The target is a bacterial NAD(P)H dehydrogenase (quinone).

Target sequence: MTLIIYAHPWEGSFNHAILTEVITKLSTAGKSYQVVDLNGENFNPVLTKNELAIYNHGEYSDPLVGKYQSLLKEADEVIFIFPIWWGTMPAILRGFFDKVLLVNFSHNYQNGWTPLLDITKTVVITTSQSPTEHFRSSIEGGFIHGTLEVVGFKNPTWLNCDNASLGTDEHRHQFIKEVIKSI

Starting minibinder sequence: SQEEVAERIRDAVFRAQGFFQAIAKHPLDPSNPELRRLREEYDALGKEMRQITLAQITLEEFAELLEEVVKKGRKLLKKVRKATGDPSDDDN

Predicted starting complex, target first:
Amino acid sequence: MTLIIYAHPWEGSFNHAILTEVITKLSTAGKSYQVVDLNGENFNPVLTKNELAIYNHGEYSDPLVGKYQSLLKEADEVIFIFPIWWGTMPAILRGFFDKVLLVNFSHNYQNGWTPLLDITKTVVITTSQSPTEHFRSSIEGGFIHGTLEVVGFKNPTWLNCDNASLGTDEHRHQFIKEVIKSI
Amino acid sequence: SQEEVAERIRDAVFRAQGFFQAIAKHPLDPSNPELRRLREEYDALGKEMRQITLAQITLEEFAELLEEVVKKGRKLLKKVRKATGDPSDDDN
């Protein structure tokens, strides 16, 4: 199953168009998929005091955390779709990792740091106005290496559309073609 | 064919983005009852678009429902331009 984790609040966005093209491609290929629409599901990204009190036992109180953990366990492939805001991901997506990647779910310490997820293909699809290279340390370094790979997201590919809002329709269309080739 | 249906979906999404973006440029002040009604219509259409995208329906149904969203969006954009005094563009 392919899990899409989508973090954009607006249906007029290029991120929404990317989501639609990804869904269309997966459907045409007869691939099973599920979408986590963080904004549409009203996911609360804030790790509260009460959640912090139980998190080191791998426990949670938000039922969406349990849903998202089950989806990650069923997933063979994961696709992330989000805009780069202020050099990184939107807060709602950061909160997904803060609240979902709990000990005894995504990792343990039985034999030192031990990743528990086994996602065999990972695609990170982002949009920005500034050039892609401006975000390499934050997206490839901070996110892909520092969050995803350490818990078992494997074989990552990062695809970013720079100049996403002010660029031409042809520029955006060419990016869509690149995305479709990668999924 | 699936390829023809996929192209209809792509066209509909492109057109829907156009009207969502064009309407978003107009400040629809909710203290004005006409503008509040138009803002509510815009929000409902966005929610409809989002629901259709996530519905896991056939590609043919997806294309048809998106094309209906496009028709509603074109009508809404005309209403918004009239209510805000913006000259209408020819979106033929």

However plausible, the structures and binding effects described here are computed predictions rather than measurements.

## Gln56 to Asn

Does the binder bind the target better with Gln56 to Asn? No, it is predicted to bind worse. From a binder loop, Gln56 rests against the target's Tyr33 and hydrogen-bonds to its backbone. Asn makes no lasting contact, probably because its side chain is one carbon too short to reach. The starting design remains the incumbent, the best design so far.

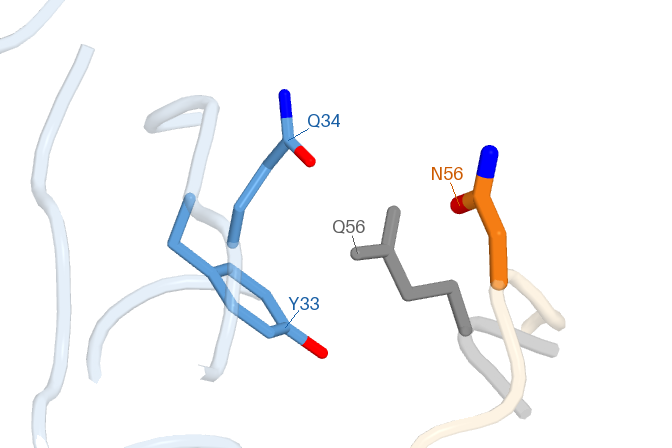
Gln56 to Asn, with the old side chain in gray, the new one in orange and target residues Tyr33 and Gln34 in blue. Each close-up shows one of several predicted models, with close polar atoms joined by dashes; the text counts only contacts that most of the models share.

## Leu59 to Ile

Is Leu59 to Ile a gain-of-affinity mutation? No, predicted affinity is essentially unchanged. In the binder's third helix, Leu59 lies against the target's Thr24 and Ser27, whereas Ile meets Thr28 instead. The trade appears even, and Leu stays.

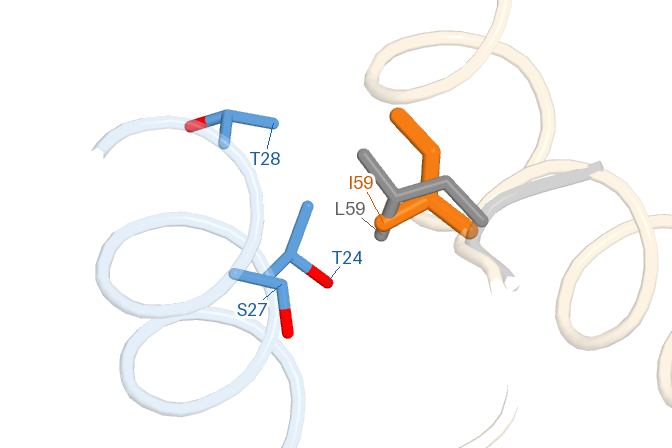
Leu59 to Ile, beside target residues Thr24, Ser27 and Thr28.

## Thr58 to Pro

Does Thr58 to Pro help or hurt? It helps predicted binding, and this mutant becomes the incumbent. Neither residue at this binder loop position keeps contact with the target, so contacts do not explain the gain. Proline restricts the backbone and may steady the loop that carries Gln56.

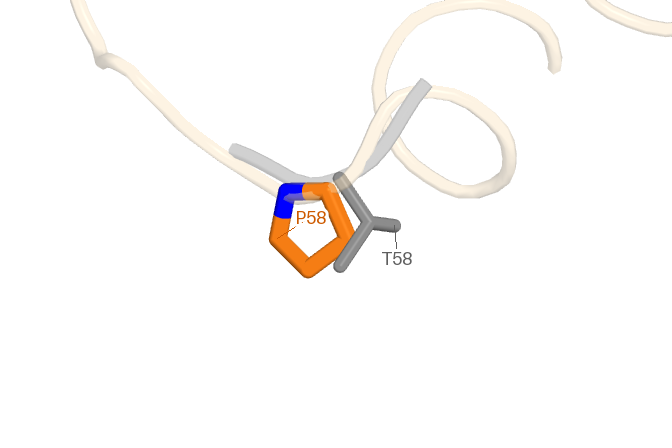
Thr58 to Pro, with no target residue close enough to draw.

## Lys78 to Arg

Is binding better with Lys78 to Arg? No, it is predicted to be about the same. The mutation preserves a positive charge in the binder's third helix, at a spot where neither side chain engages the target. It is not carried forward.

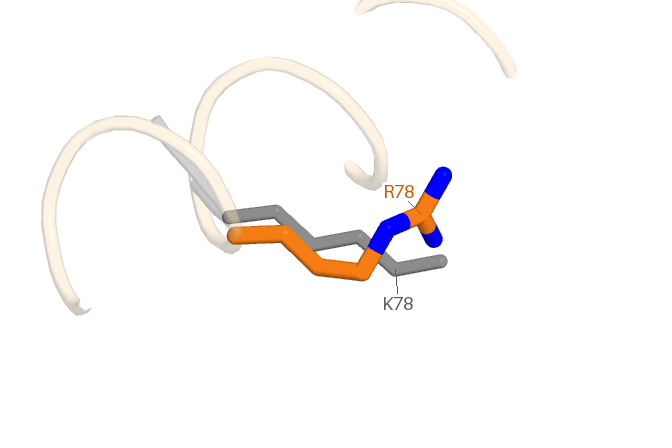
Lys78 to Arg, with no target residue near enough to show.

## Gln21 to Asn

Does Gln21 to Asn bring a gain in affinity? No, computed affinity holds level, so Gln stays. Both residues, from the binder's first helix, lean on the target's Trp10 and hydrogen-bond to the backbone of Gly12. Unlike position 56, this site seems close enough for the shorter amide to do the same job.

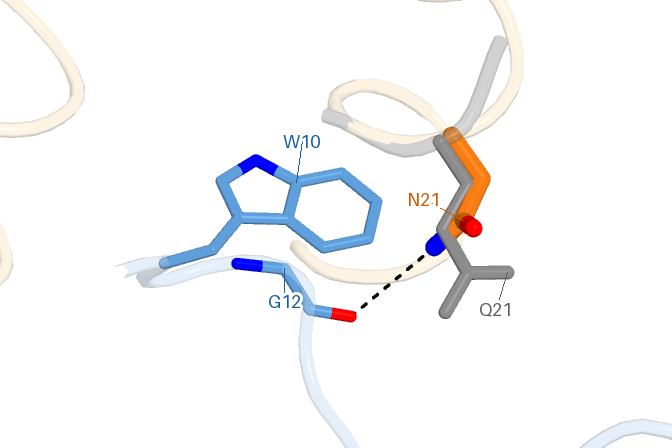
Gln21 to Asn, next to target residues Trp10 and Gly12.

## Phe62 to Lys

Does Phe62 to Lys help or hurt? It helps, according to the prediction, and Lys62 joins Pro58 in the incumbent. Phe62, in the binder's third helix, sits against the target's Thr20, while Lys only grazes Ile23 and Tyr33. New contacts appear elsewhere: binder Thr53 now meets Thr20, and binder Gln17 gains a hydrogen bond to the backbone of the target's Glu11. Replacing a bulky ring with a flexible chain may let the binder settle more snugly.

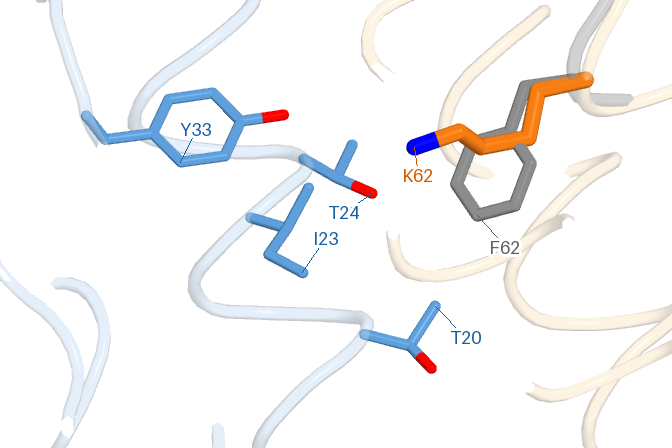
Phe62 to Lys, with target residues Thr20, Ile23, Thr24 and Tyr33.

## Gln2 to Leu

Does the binder hold the target better with Gln2 to Leu? No, modelled binding is about the same, and Gln is retained. At the start of the binder's first helix, either side chain touches the target's Thr28. A more hydrophobic residue apparently adds little to that contact.

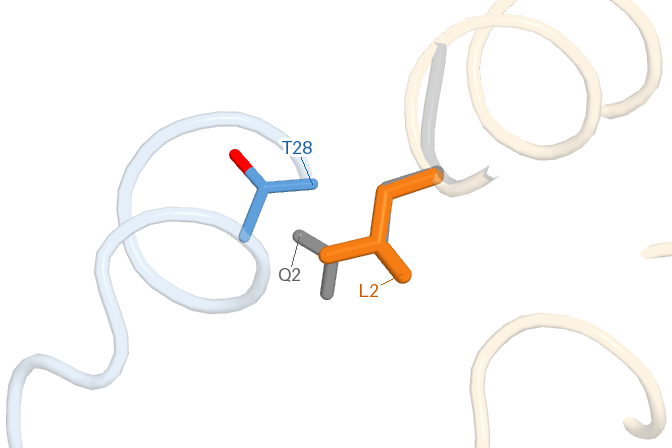
Gln2 to Leu, beside target residue Thr28.

## Leu54 to Phe

Is Leu54 to Phe a gain-of-affinity mutation? No, it reduces predicted affinity, and the incumbent stands. Leu54, in the binder's second helix, nestles against the target's Val35 and Asp37. Phe keeps those partners and adds Tyr6 and Leu19, but binder Phe20 loses touch with the target's Gly12. The larger ring may nudge the binder out of position, costing more than its extra contacts supply.

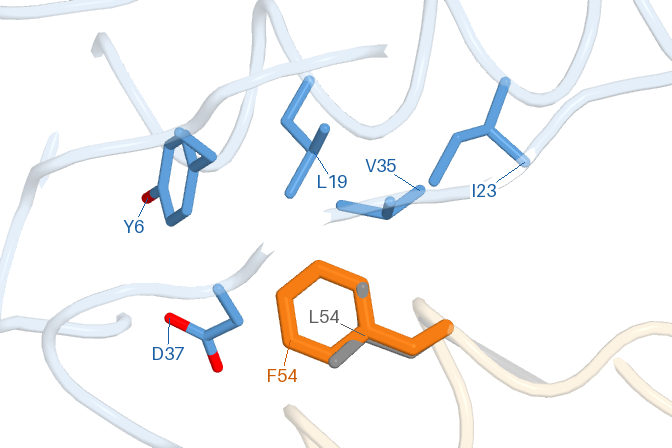
Leu54 to Phe, among target residues Tyr6, Leu19, Ile23, Val35 and Asp37.

## Lys62 to Arg

Does Lys62 to Arg help or hurt? Neither, by the prediction, so Lys stays. Like Lys, Arg only brushes the target's Ile23 and Tyr33, and it also skims Ser27, while binder Met49 slips away from the target's Glu11. Either long, flexible, positively charged side chain seems to suit this part of the third helix.

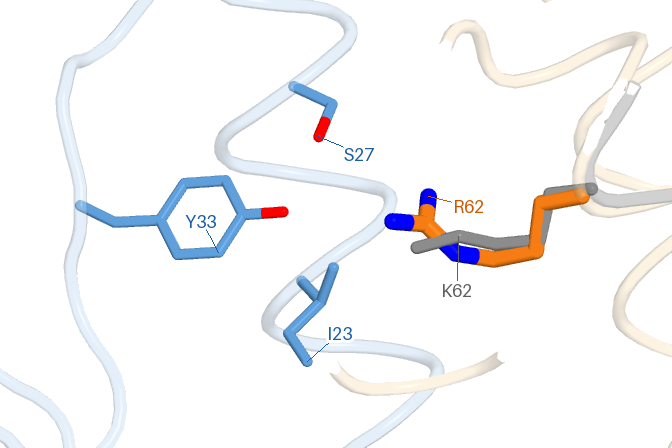
Lys62 to Arg, with target residues Ile23, Ser27 and Tyr33.

## Thr53 to His

Is binding better with Thr53 to His? No, it is predicted to be far worse, and the mutant is dropped. Thr53, in the binder's second helix, fits against the target's His16, Leu19 and Thr20 and hydrogen-bonds to His16. The new His keeps that bond and adds another to Thr20, but gives up Leu19. Binder Phe20 also parts from the target's Gly12, and binder Met49 from Glu11. The ring is probably too large for this site and pries neighbouring surfaces apart.

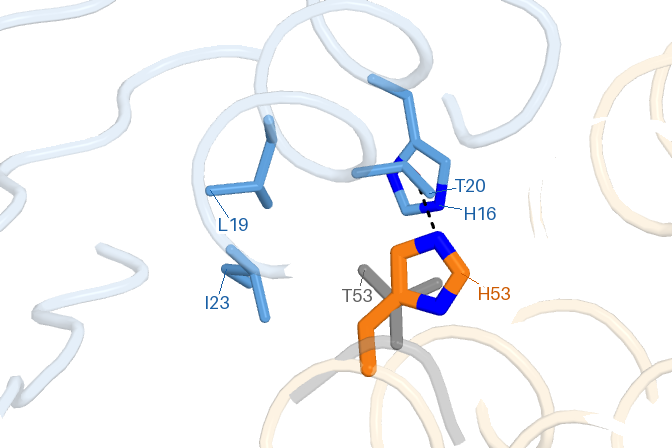
Thr53 to His, facing target residues His16, Leu19, Thr20 and Ile23.

## Leu59 to Gln

Does Leu59 to Gln raise affinity? No, expected affinity is much the same, and Leu remains. In the incumbent, this third-helix residue contacts the target's Ser27, and Gln does likewise. Together with the Ile mutant, this suggests that position 59 tolerates both polar and hydrophobic side chains of moderate size.

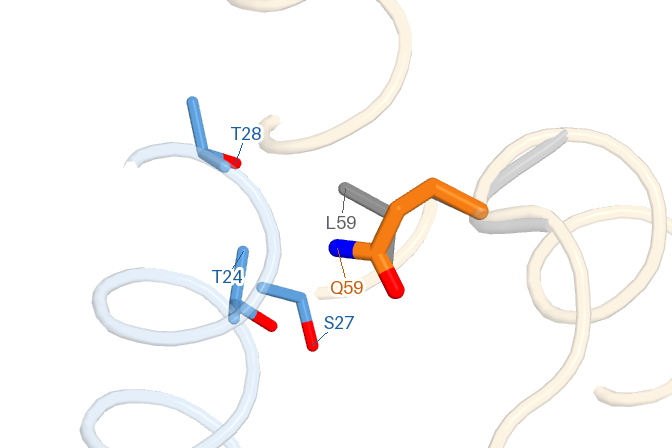
Leu59 to Gln, beside target residues Thr24, Ser27 and Thr28.

## Gly46 to Tyr

Does Gly46 to Tyr help or hurt? It hurts predicted binding badly, so Gly is kept. Gly46, in the binder's second helix, makes only glancing contact with the target's Glu11. Tyr presses against Trp10 and Glu11 and hydrogen-bonds to Trp10. However, binder Tyr42 loses its own bond to Trp10, and binder Phe20 loses both Glu11 and Gly12. Having no side chain, glycine likely leaves room that this target loop needs.

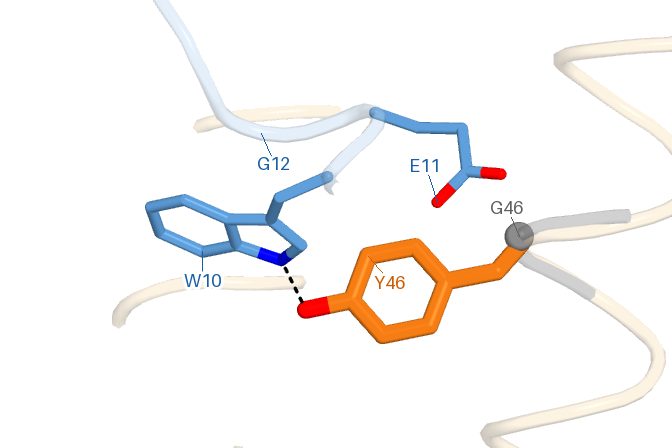
Gly46 to Tyr, with target residues Trp10, Glu11 and Gly12.

## Phe14 to Glu

Does the binder bind better with Phe14 to Glu? No, computed binding is about the same, and Phe stays. From the binder's first helix, Phe14 lies against the target's Asp169, whereas Glu hydrogen-bonds to His173 instead. The polar contact may simply offset the lost packing.

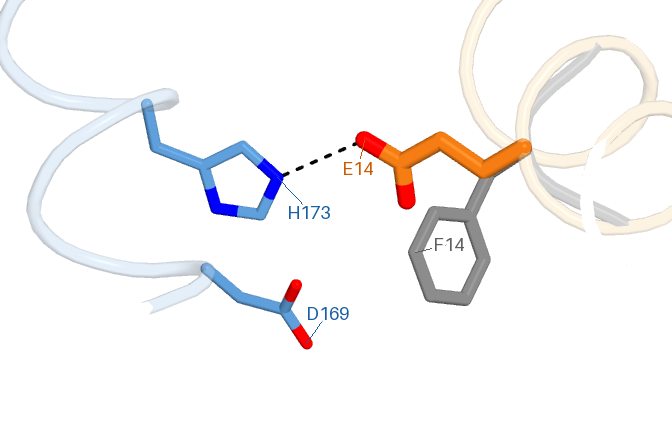
Phe14 to Glu, near target residues Asp169 and His173.

## Ala22 to Gly

Is Ala22 to Gly a gain-of-affinity mutation? No, predicted affinity hardly moves, and the incumbent is unchanged. Neither residue at this site in the binder's first helix has a stable target contact. Binder Gln17 loses its hydrogen bond to the backbone of the target's Glu11, perhaps because glycine loosens the helix, but that bond alone does not seem decisive.

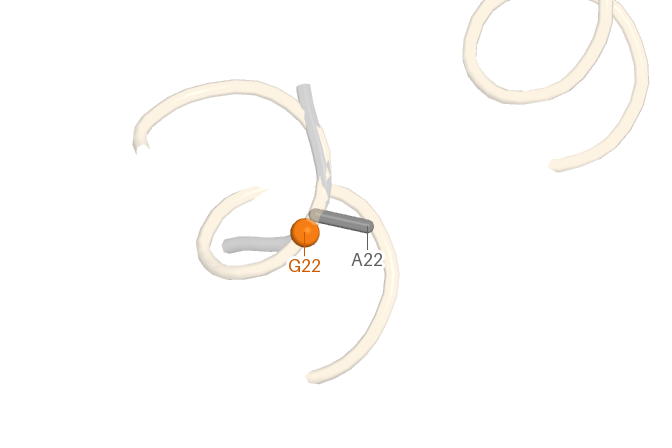
Ala22 to Gly, with no target residue close enough to appear.

## Val13 to Leu

Does Val13 to Leu help or hurt? It is predicted to do neither, so Val remains. Val13, in the binder's first helix, touches the target's Thr20, and the longer Leu also reaches His16 and Ala17. There seems to be room for it, though the contacts do not explain why the broader fit brings no gain.

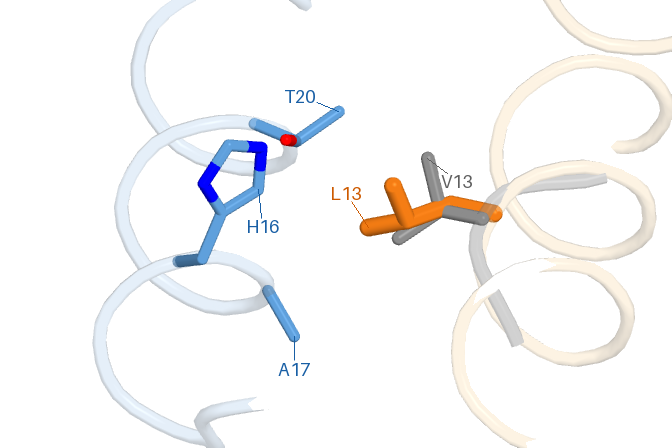
Val13 to Leu, facing target residues His16, Ala17 and Thr20.

## Phe14 to Ile

Is binding better with Phe14 to Ile? No, modelled binding is about the same, and the mutation is not adopted. Ile gives up the ring's contact with the target's Asp169 without finding a lasting replacement, and binder Met49 separates from the target's Glu11. Since Phe, Glu and Ile fare alike, this first-helix position probably contributes little.

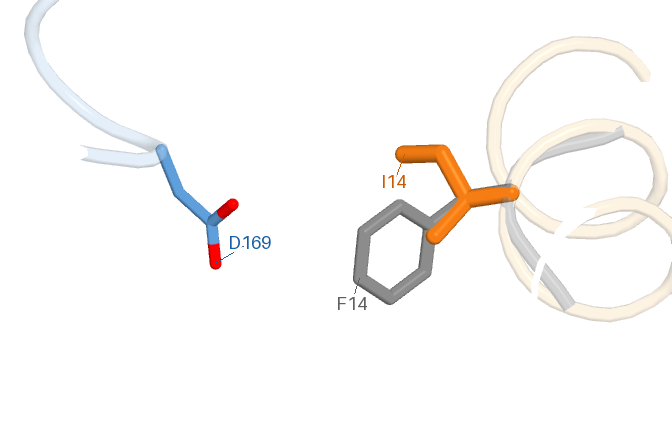
Phe14 to Ile, near target residue Asp169.

## The resulting design

The best design overall carries Thr58 to Pro and Phe62 to Lys, and is predicted to bind far better than the starting design, with a confidently modelled interface.

Final sequence: SQEEVAERIRDAVFRAQGFFQAIAKHPLDPSNPELRRLREEYDALGKEMRQITLAQIPLEEKAELLEEVVKKGRKLLKKVRKATGDPSDDDN

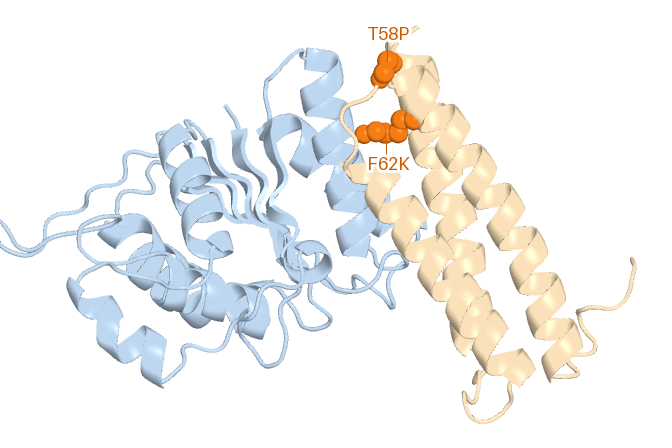
The whole final complex, with the target in pale blue, the binder in pale orange and the changed side chains, Pro58 and Lys62, as orange spheres.

## What this target wants from a binder

The predictions favor a binder that closely follows the target's loop from His8 to Ser13, the helix after it and the strand from Tyr33 to Asp37. Binder Gln17, Gln21 and Arg50 hydrogen-bond to that loop's backbone and Tyr42 to its Trp10, while Phe20 and Met49 supply hydrophobic packing. Salt bridges join binder Arg50 to the target's Glu11 and Asp37, and binder Arg10 to Glu21. Of these binder residues only Gln21 is varied, with Asn serving about as well, so the importance of the others is inferred from the modelled structure.

Elsewhere on the binder, the predictions favor a tiny Gly at 46, a compact, hydrogen-bonding Thr at 53, an aliphatic Leu at 54 and an amide with the reach of Gln at 56. The gains come from residues with little or no direct contact: Pro at 58 and a flexible, positively charged Lys at 62, where Arg is comparable. Positions 2, 13, 14, 22, 59 and 78 tolerate the mutations tried without benefiting.

The changes to avoid are shortening Gln56 and placing bulky rings at 46, 53 or 54. Each ring tried at those positions makes new local contacts but disturbs existing ones at the target loop, and predicted binding suffers.